Engineer: The target is the CHRD domain-containing protein from Pelagicoccus enzymogenes.

Target sequence: MKKYITTLLALAAFTVAQTASALHYTEFYVELDGASEVGSPGDPDGTAWGTLKIDQATNEIVWSFWADNILVPIIGFHIHNAPAGQNGPVVFNFDGMLWGSAIDPVAANILAAPQDYYLNIHTQEYPAGAVRGQVANAVPDTSAAAVGGLAIGLCMIAARRLRKKEAEAA

Starting binder: MEEIDKYIDKQLKLAEDPNISAKDYRQKVQTDEILLLQKLNKNASPEERAQHYEITGELTPAFMALYAAVKAKQAAQ

Computed backbone of the complex, before any changes:
Amino acid sequence: MKKYITTLLALAAFTVAQTASALHYTEFYVELDGASEVGSPGDPDGTAWGTLKIDQATNEIVWSFWADNILVPIIGFHIHNAPAGQNGPVVFNFDGMLWGSAIDPVAANILAAPQDYYLNIHTQEYPAGAVRGQVANAVPDTSAAAVGGLAIGLCMIAARRLRKKEAEAA
Amino acid sequence: MEEIDKYIDKQLKLAEDPNISAKDYRQKVQTDEILLLQKLNKNASPEERAQHYEITGELTPAFMALYAAVKAKQAAQ
């Protein structure tokens, strides 16, 4: 137990250092819904939303999304190249994950013309696409908020474990 | 919330499992989060839903770090 906690904290510190090097990136807030699907009907009740962050200097893409009224598992999550109302090719694969990071040269293409790219979640019920959203207007990101988020998440995990230990001891 | 604590504990234990692949870990964490939020939000007020999204949003960077640790462990094998 203690050696795994120390290992996790060391990896979290390493991840925080890597995140700090990407502190100057453009943030896109993206909303996805079924009505935005083209050609095939989307999920009428499904929604998703979140952020796509791009570091111009490194081509790092960081994403974090929520989904609601979508059945699991998600079988695909991609960025496609087309304006609203058109379908286009996949240019980036999130590997079905609503959160993650990667480095990819497509980052520069998205920054240059974000209105020409869309996010698309695929499910077993809607394999052609459940919810879709064009990359939205950029929102300036403050680097302190991104670093603070990791620290807060680690503190929340530790605090919840401590409260659980105290409840069990009582 | 007790359901959130159970979710956190499960994912911490799963990350320590020597047999878990990075792919299976990320799928499990994501699936459990979606199902957790569906359960918590089913009868929740808009204010309560906002709190649930705030909490899971604050946890996401920590789970990204856990996923990276599982991936590094798998690559070292």

Analyst: All structures and binding outcomes here are predicted from modelled complexes, not measured.

Engineer: The first trial is Q38P, in the binder's second helix, where Gln38 hydrogen-bonds to the backbone of target Ile70. Does it help or hurt?

Analyst: It hurts predicted binding, and no reliable pose emerges. Proline cannot donate that hydrogen bond and probably distorts the helix.

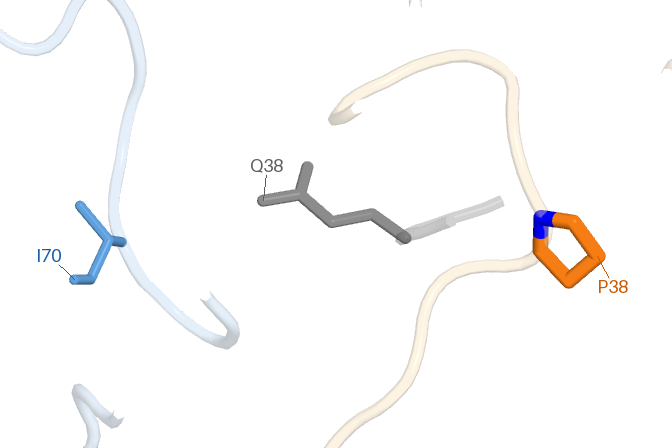
Q38P beside target Ile70, with the old side chain gray, the new one orange and target residues blue. These views use one predicted model apiece and draw its polar contacts as dashes; the text follows the consensus of the predictions, so the two can differ.

Engineer: Binder Gln30 hydrogen-bonds to the backbone of target Gly96 and Leu98 and lies against Met97 and Leu98. Binder Leu37 grazes target Trp66. Would Q30M with L37A lose grip?

Analyst: Yes, the predicted grip loosens and the pose becomes uncertain. Losing glutamine's hydrogen bonds is a plausible cause, though L37A may contribute.

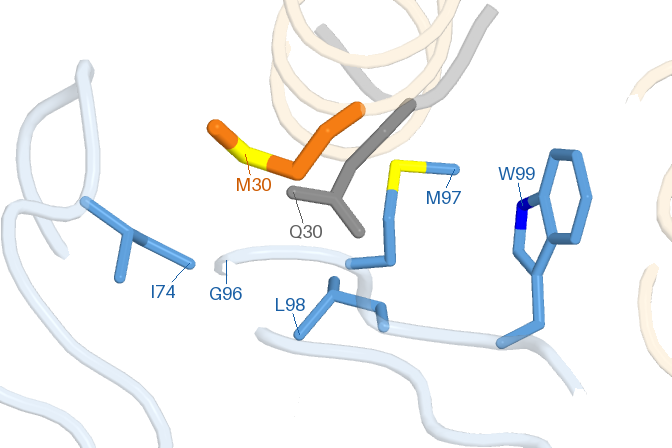
Q30M near target Gly96, Met97 and Leu98.

Engineer: In the third helix, binder Thr60 rests on target Trp99. How does predicted affinity change with T60V?

Analyst: It holds steady. The similarly sized valine keeps that contact, suggesting threonine's hydroxyl adds little.

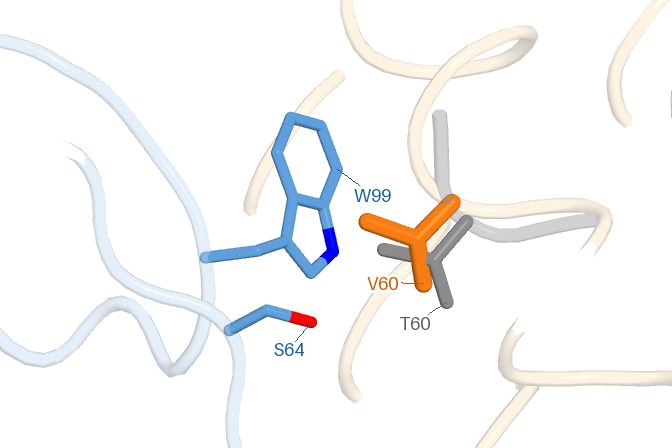
T60V with target Ser64 and Trp99.

Engineer: How would you rate T60I, at that same contact with target Trp99?

Analyst: Neutral, most likely. Isoleucine also rests on Trp99, and its extra carbon finds no new partner.

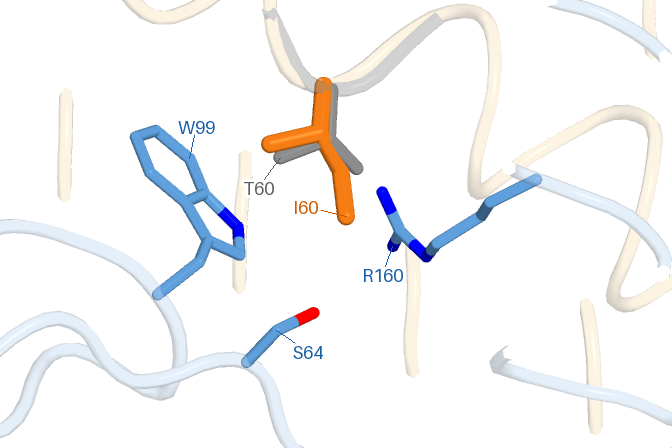
T60I with target Ser64, Trp99 and Arg160.

Engineer: Suppose the binder acquires Q30Y and Y53W. Gln30 holds the target's Gly96–Leu98 loop, while Tyr53, in the third helix, packs against target Trp49 and Trp66. Which way does binding move?

Analyst: Sharply downward in the prediction, with no dependable pose. Larger rings may crowd both sites, but this trial cannot separate their effects.

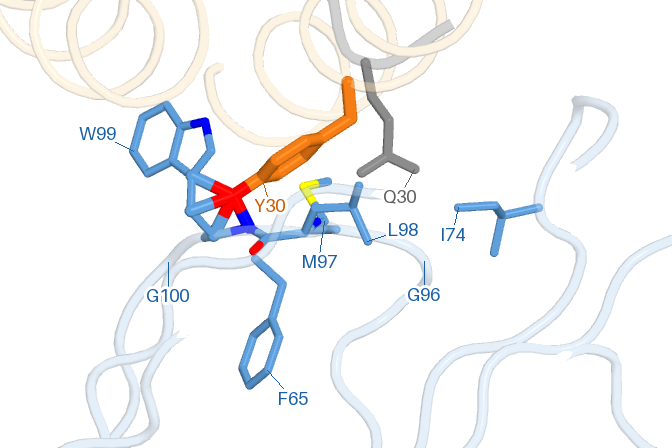
Q30Y near target Gly96, Met97, Leu98 and Trp99.

Engineer: Binder Arg26, in the second helix, forms a salt bridge with target Asp95 and touches Met97. Does R26Y help or hurt?

Analyst: Neither, by prediction. Tyrosine lies against target Met97 and Trp99, which may offset the lost salt bridge. Binder Ala65 also picks up target Leu11.

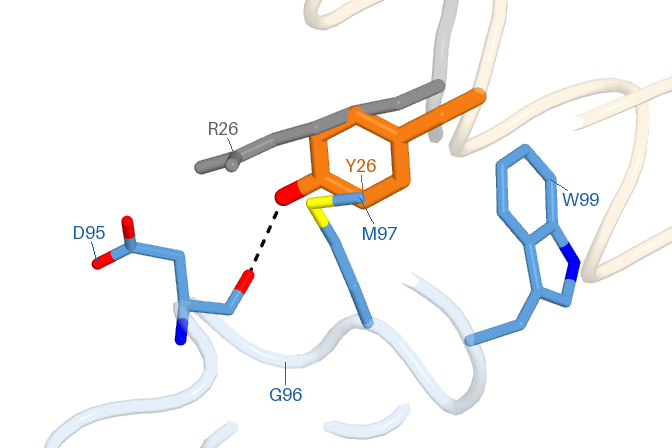
R26Y with target Asp95, Met97 and Trp99.

Engineer: Would Q30Y alone lose grip, replacing the amide that bonds to target Gly96 and Leu98?

Analyst: Yes, the modelled grip loosens, again without a trustworthy pose. The loop's backbone seems to need that amide. The drop is smaller than with Y53W included, so the tryptophan probably did additional harm.

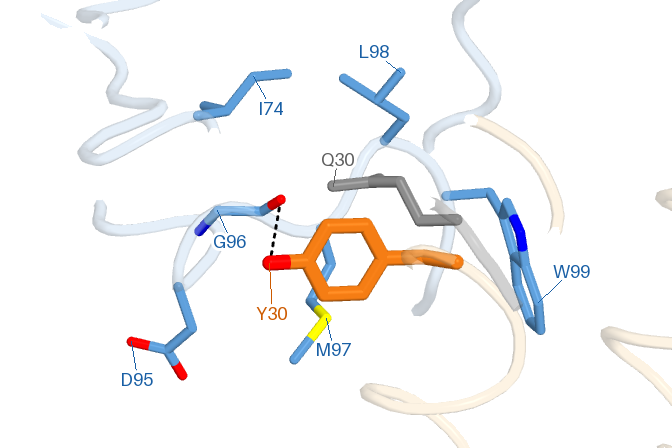
Q30Y beside target Gly96, Met97 and Leu98.

Engineer: Binder Asp9, in the first helix, pairs with target Arg161, and binder Thr31, in the second, touches target Val72. What do D9E and T31N together do to predicted affinity?

Analyst: It stays level. Glu9 has no lasting partner, while Asn31 touches target Val72 and Pro73, and binder Leu12 gains target Tyr4. These changes may cancel, or each may matter little.

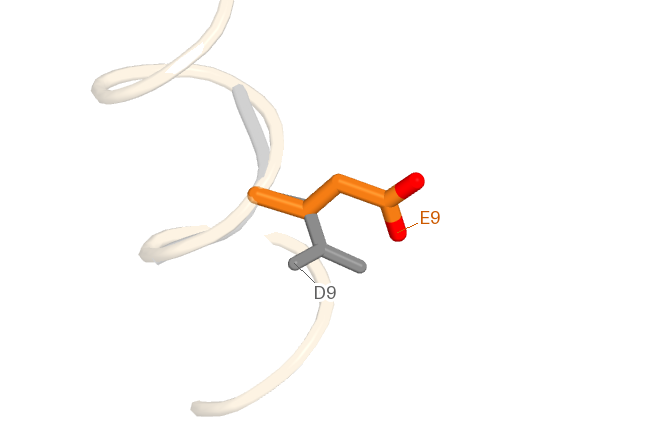
D9E, with no target residue close enough to be drawn.

Engineer: Binder Ile8 packs against target Ile157. How do you rate I8A?

Analyst: Probably neutral. Alanine loses the contact and the pose shifts. Binder Asp5 and Asp9 lose their salt bridges and Leu59 leaves target Ile157, while binder Phe63 gains target Trp99. The first helix's contacts appear negotiable.

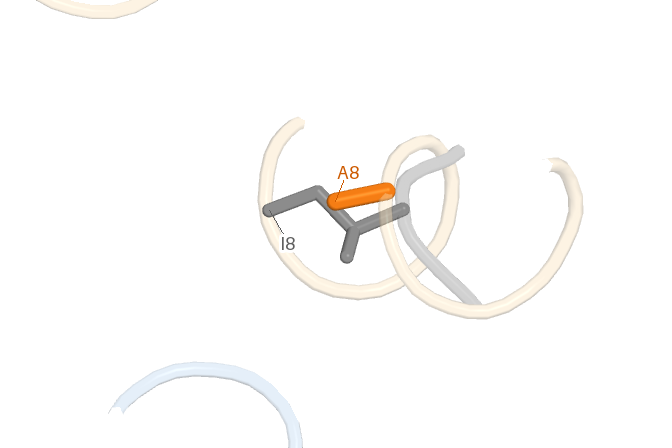
I8A, with no target residue near enough to show.

Engineer: Binder Asp5 packs and pairs with target Arg160, and binder Glu33 brushes target Trp66 and Trp99. If the current lead acquires D5E and E33L, where does binding go?

Analyst: Probably nowhere. The pose shifts, Glu5 lies against target Arg161, Leu33 has no steady partner, and binder Ile8 leaves target Ile157. Neither original side chain looks essential.

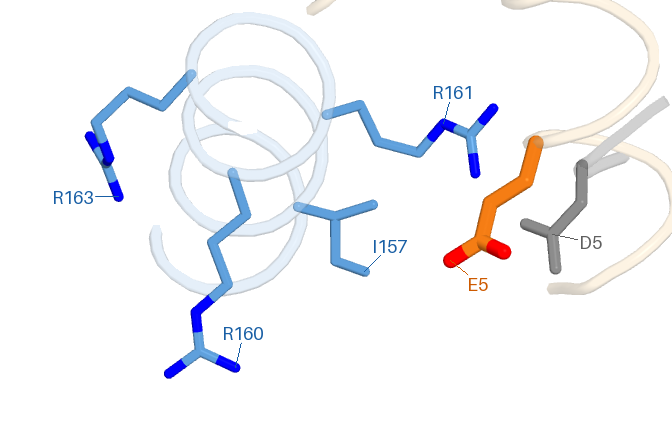
D5E near target Arg160, Arg161 and Arg163.

Engineer: Back to binder Ile8, against target Ile157. Does I8D help or hurt?

Analyst: It is predicted to hurt, leaving no convincing pose. Since alanine is tolerated, the likely trouble is a charge beside a hydrophobic surface rather than lost packing.

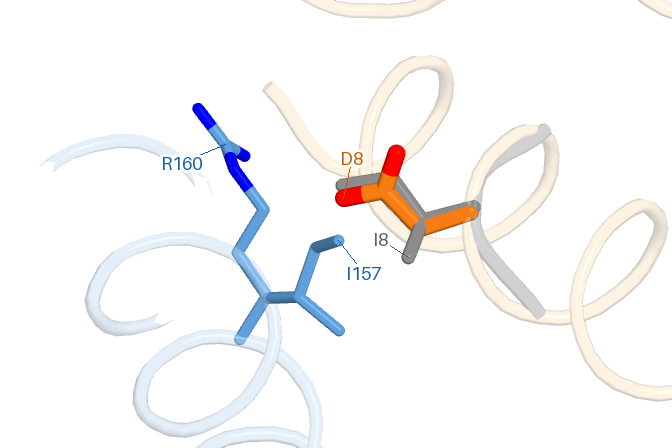
I8D with target Ile157 and Arg160.

Engineer: Would T60R, replacing the threonine that rests on target Trp99, lose grip?

Analyst: No, the predicted grip tightens, and this becomes the current lead. Arginine packs against target Trp66 and Trp99 and hydrogen-bonds to Ser64 and the backbone of Phe65, although binder Tyr67 leaves Trp99. Its length and polar tip probably reach partners that valine and isoleucine cannot.

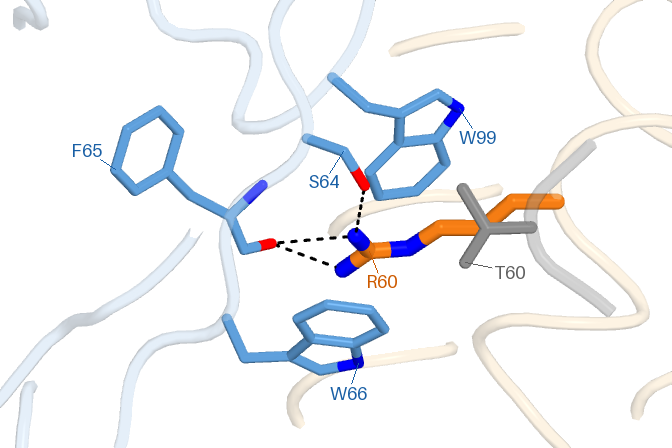
T60R with target Ser64, Phe65, Trp66 and Trp99.

Engineer: Y53V with R60F changes that arginine and the tyrosine against target Trp49 and Trp66. What happens to predicted affinity?

Analyst: It falls steeply, and the pose is unresolved. Valine offers less surface to the tryptophans, and phenylalanine cannot make arginine's hydrogen bonds. Either or both could be responsible.

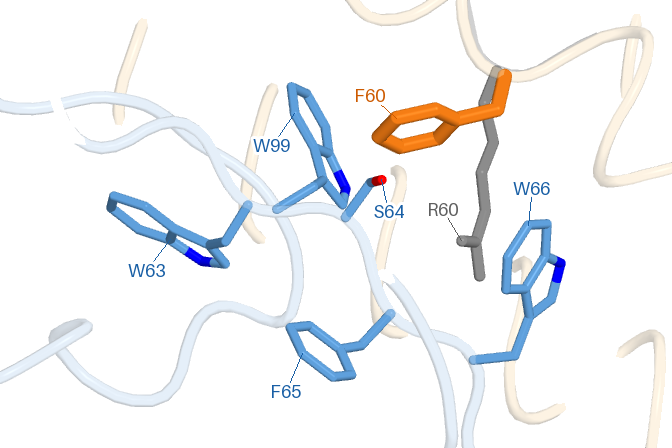
R60F near target Ser64, Phe65, Trp66 and Trp99.

Engineer: Binder Arg49, in the third helix, has no persistent target contact. Your rating for R49K?

Analyst: Most likely neutral. Lysine keeps the charge and only skims target Asp68, so little changes.

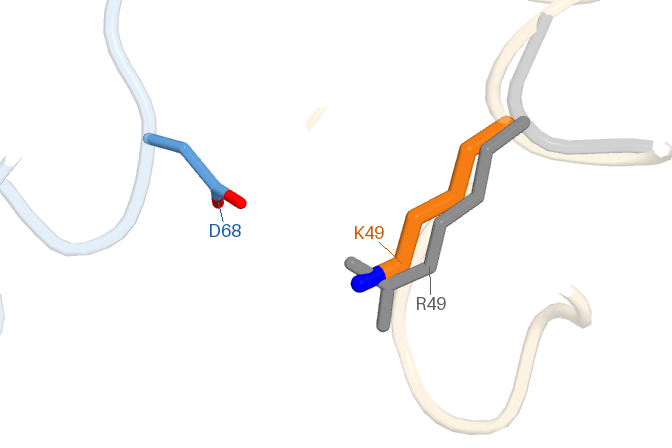
R49K with target Asp68.

Engineer: Further along that helix, binder Leu66 just brushes target Leu11. If the current lead acquires L66E, which way does binding move?

Analyst: Strongly upward in the prediction, so it is carried forward. Glu66 forms a salt bridge with target Arg161. Binder Asp9 switches from Arg161 to Arg160, Asp5 gains Arg163 and Leu12 gains Ile157, while Ile4 and Ile8 lose packing. A polar side chain may suit this arginine-rich stretch better than leucine, though the rearrangement could also matter.

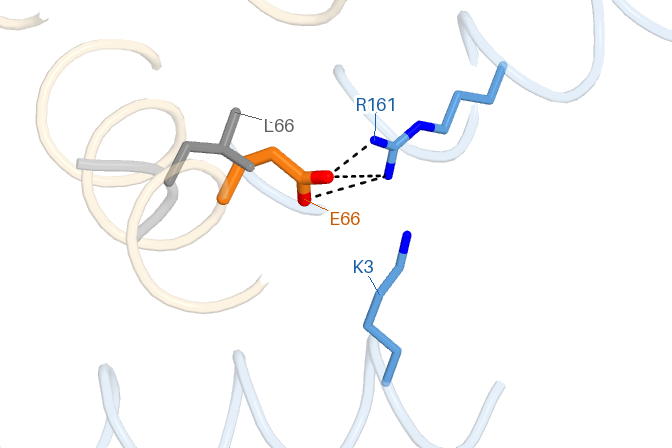
L66E with target Lys3 and Arg161.

Engineer: Binder Tyr53 still sits against target Trp49 and Trp66. Does Y53F help or hurt?

Analyst: It hurts, by prediction. Phenylalanine keeps that packing, and binder Arg49 gains a salt bridge to target Asp68, so these contacts don't explain the loss. The missing hydroxyl is the natural suspect.

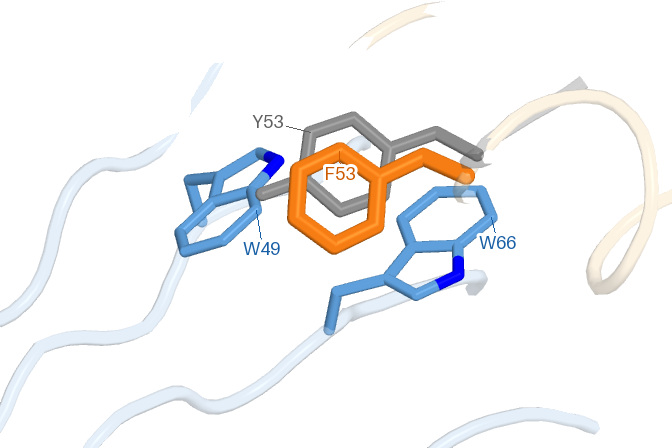
Y53F with target Trp49 and Trp66.

Engineer: Binder Arg26 now touches only target Met97, and binder Thr31 touches target Val72. Would R26K with T31N lose grip?

Analyst: No, the modelled grip tightens, and both replacements join the current lead. Lys26 packs against target Met97 and Trp99 and hydrogen-bonds to the Trp99 backbone, while Asn31 adds Pro73. Binder Val29 and Gln30 gain contact with Trp99 as Met64 loses it. The second helix probably seats better. T31N brought no gain alongside D9E, but neither replacement is isolated here.

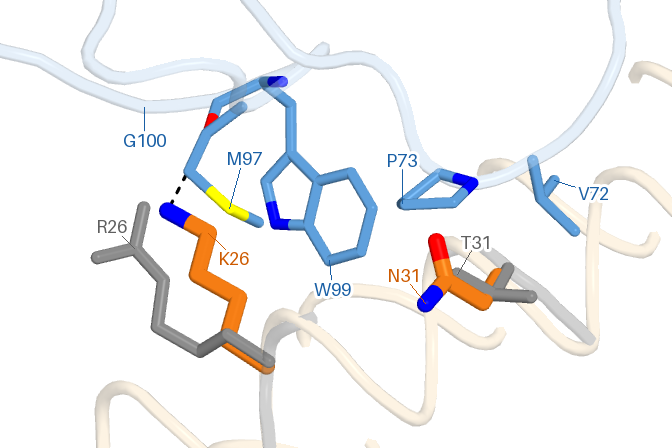
R26K and T31N with target Val72, Pro73, Met97 and Trp99.

Engineer: Binder Glu58 lies against target Gly149, Ile152 and Met156, while binder Glu66 touches target Ile157 and pairs with Arg161. How does predicted affinity respond to E58M with E66Y?

Analyst: It holds steady, so the current lead stays. Met58 keeps the same neighbours, and Tyr66 only grazes Arg161. Methionine may compensate by suiting that hydrophobic patch, or the salt bridge may be dispensable.

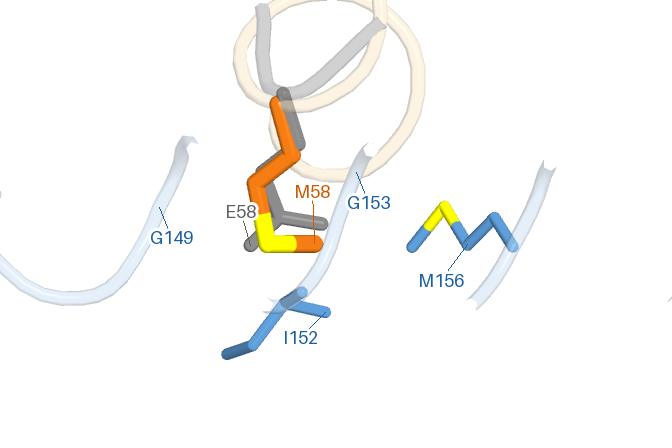
E58M with target Gly149, Ile152 and Met156.

Engineer: Which design is best overall?

Analyst: The one carrying R26K, T31N, T60R and L66E. It is predicted to bind far better than the start, with a confidently modelled interface.

Final binder: MEEIDKYIDKQLKLAEDPNISAKDYKQKVQNDEILLLQKLNKNASPEERAQHYEITGELRPAFMAEYAAVKAKQAAQ

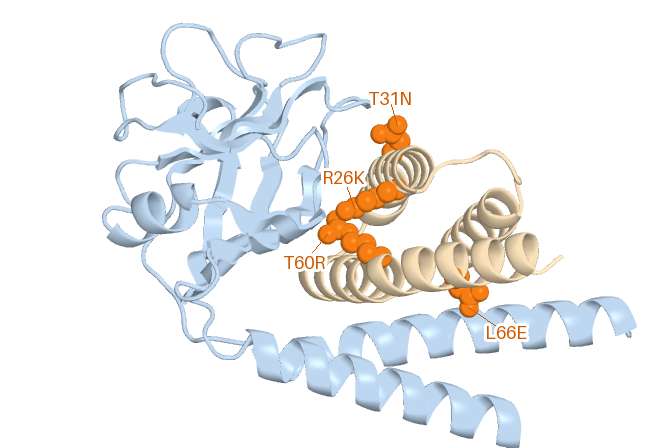
The final complex, with the target pale blue, the binder pale orange and side chains that differ from the start as orange spheres.

Engineer: What does this target want from a binder?

Analyst: The predictions favor polar side chains that reach the target's backbone, surrounded by packing. That means binder Gln30 at target Gly96 and Leu98, Gln38 at Ile70, and Arg60 at Ser64 and Phe65, where it also packs against Trp66 and Trp99. Binder Lys26 and Asn31 are favored as a pair.

They also favor tyrosine at binder position 53, against target Trp49 and Trp66. In the final model it hydrogen-bonds to target Asp68, which may explain why phenylalanine falls short. Binder Glu66 is preferred over leucine near target Arg161, though its salt bridge may not be essential, and the first helix's contacts with this target helix can vary.

The predictions argue against proline at binder position 38, aspartate at 8, and giving up Gln30 or Tyr53. At position 60, small hydrophobic side chains offer no predicted gain over threonine, whereas arginine's long, polar reach does.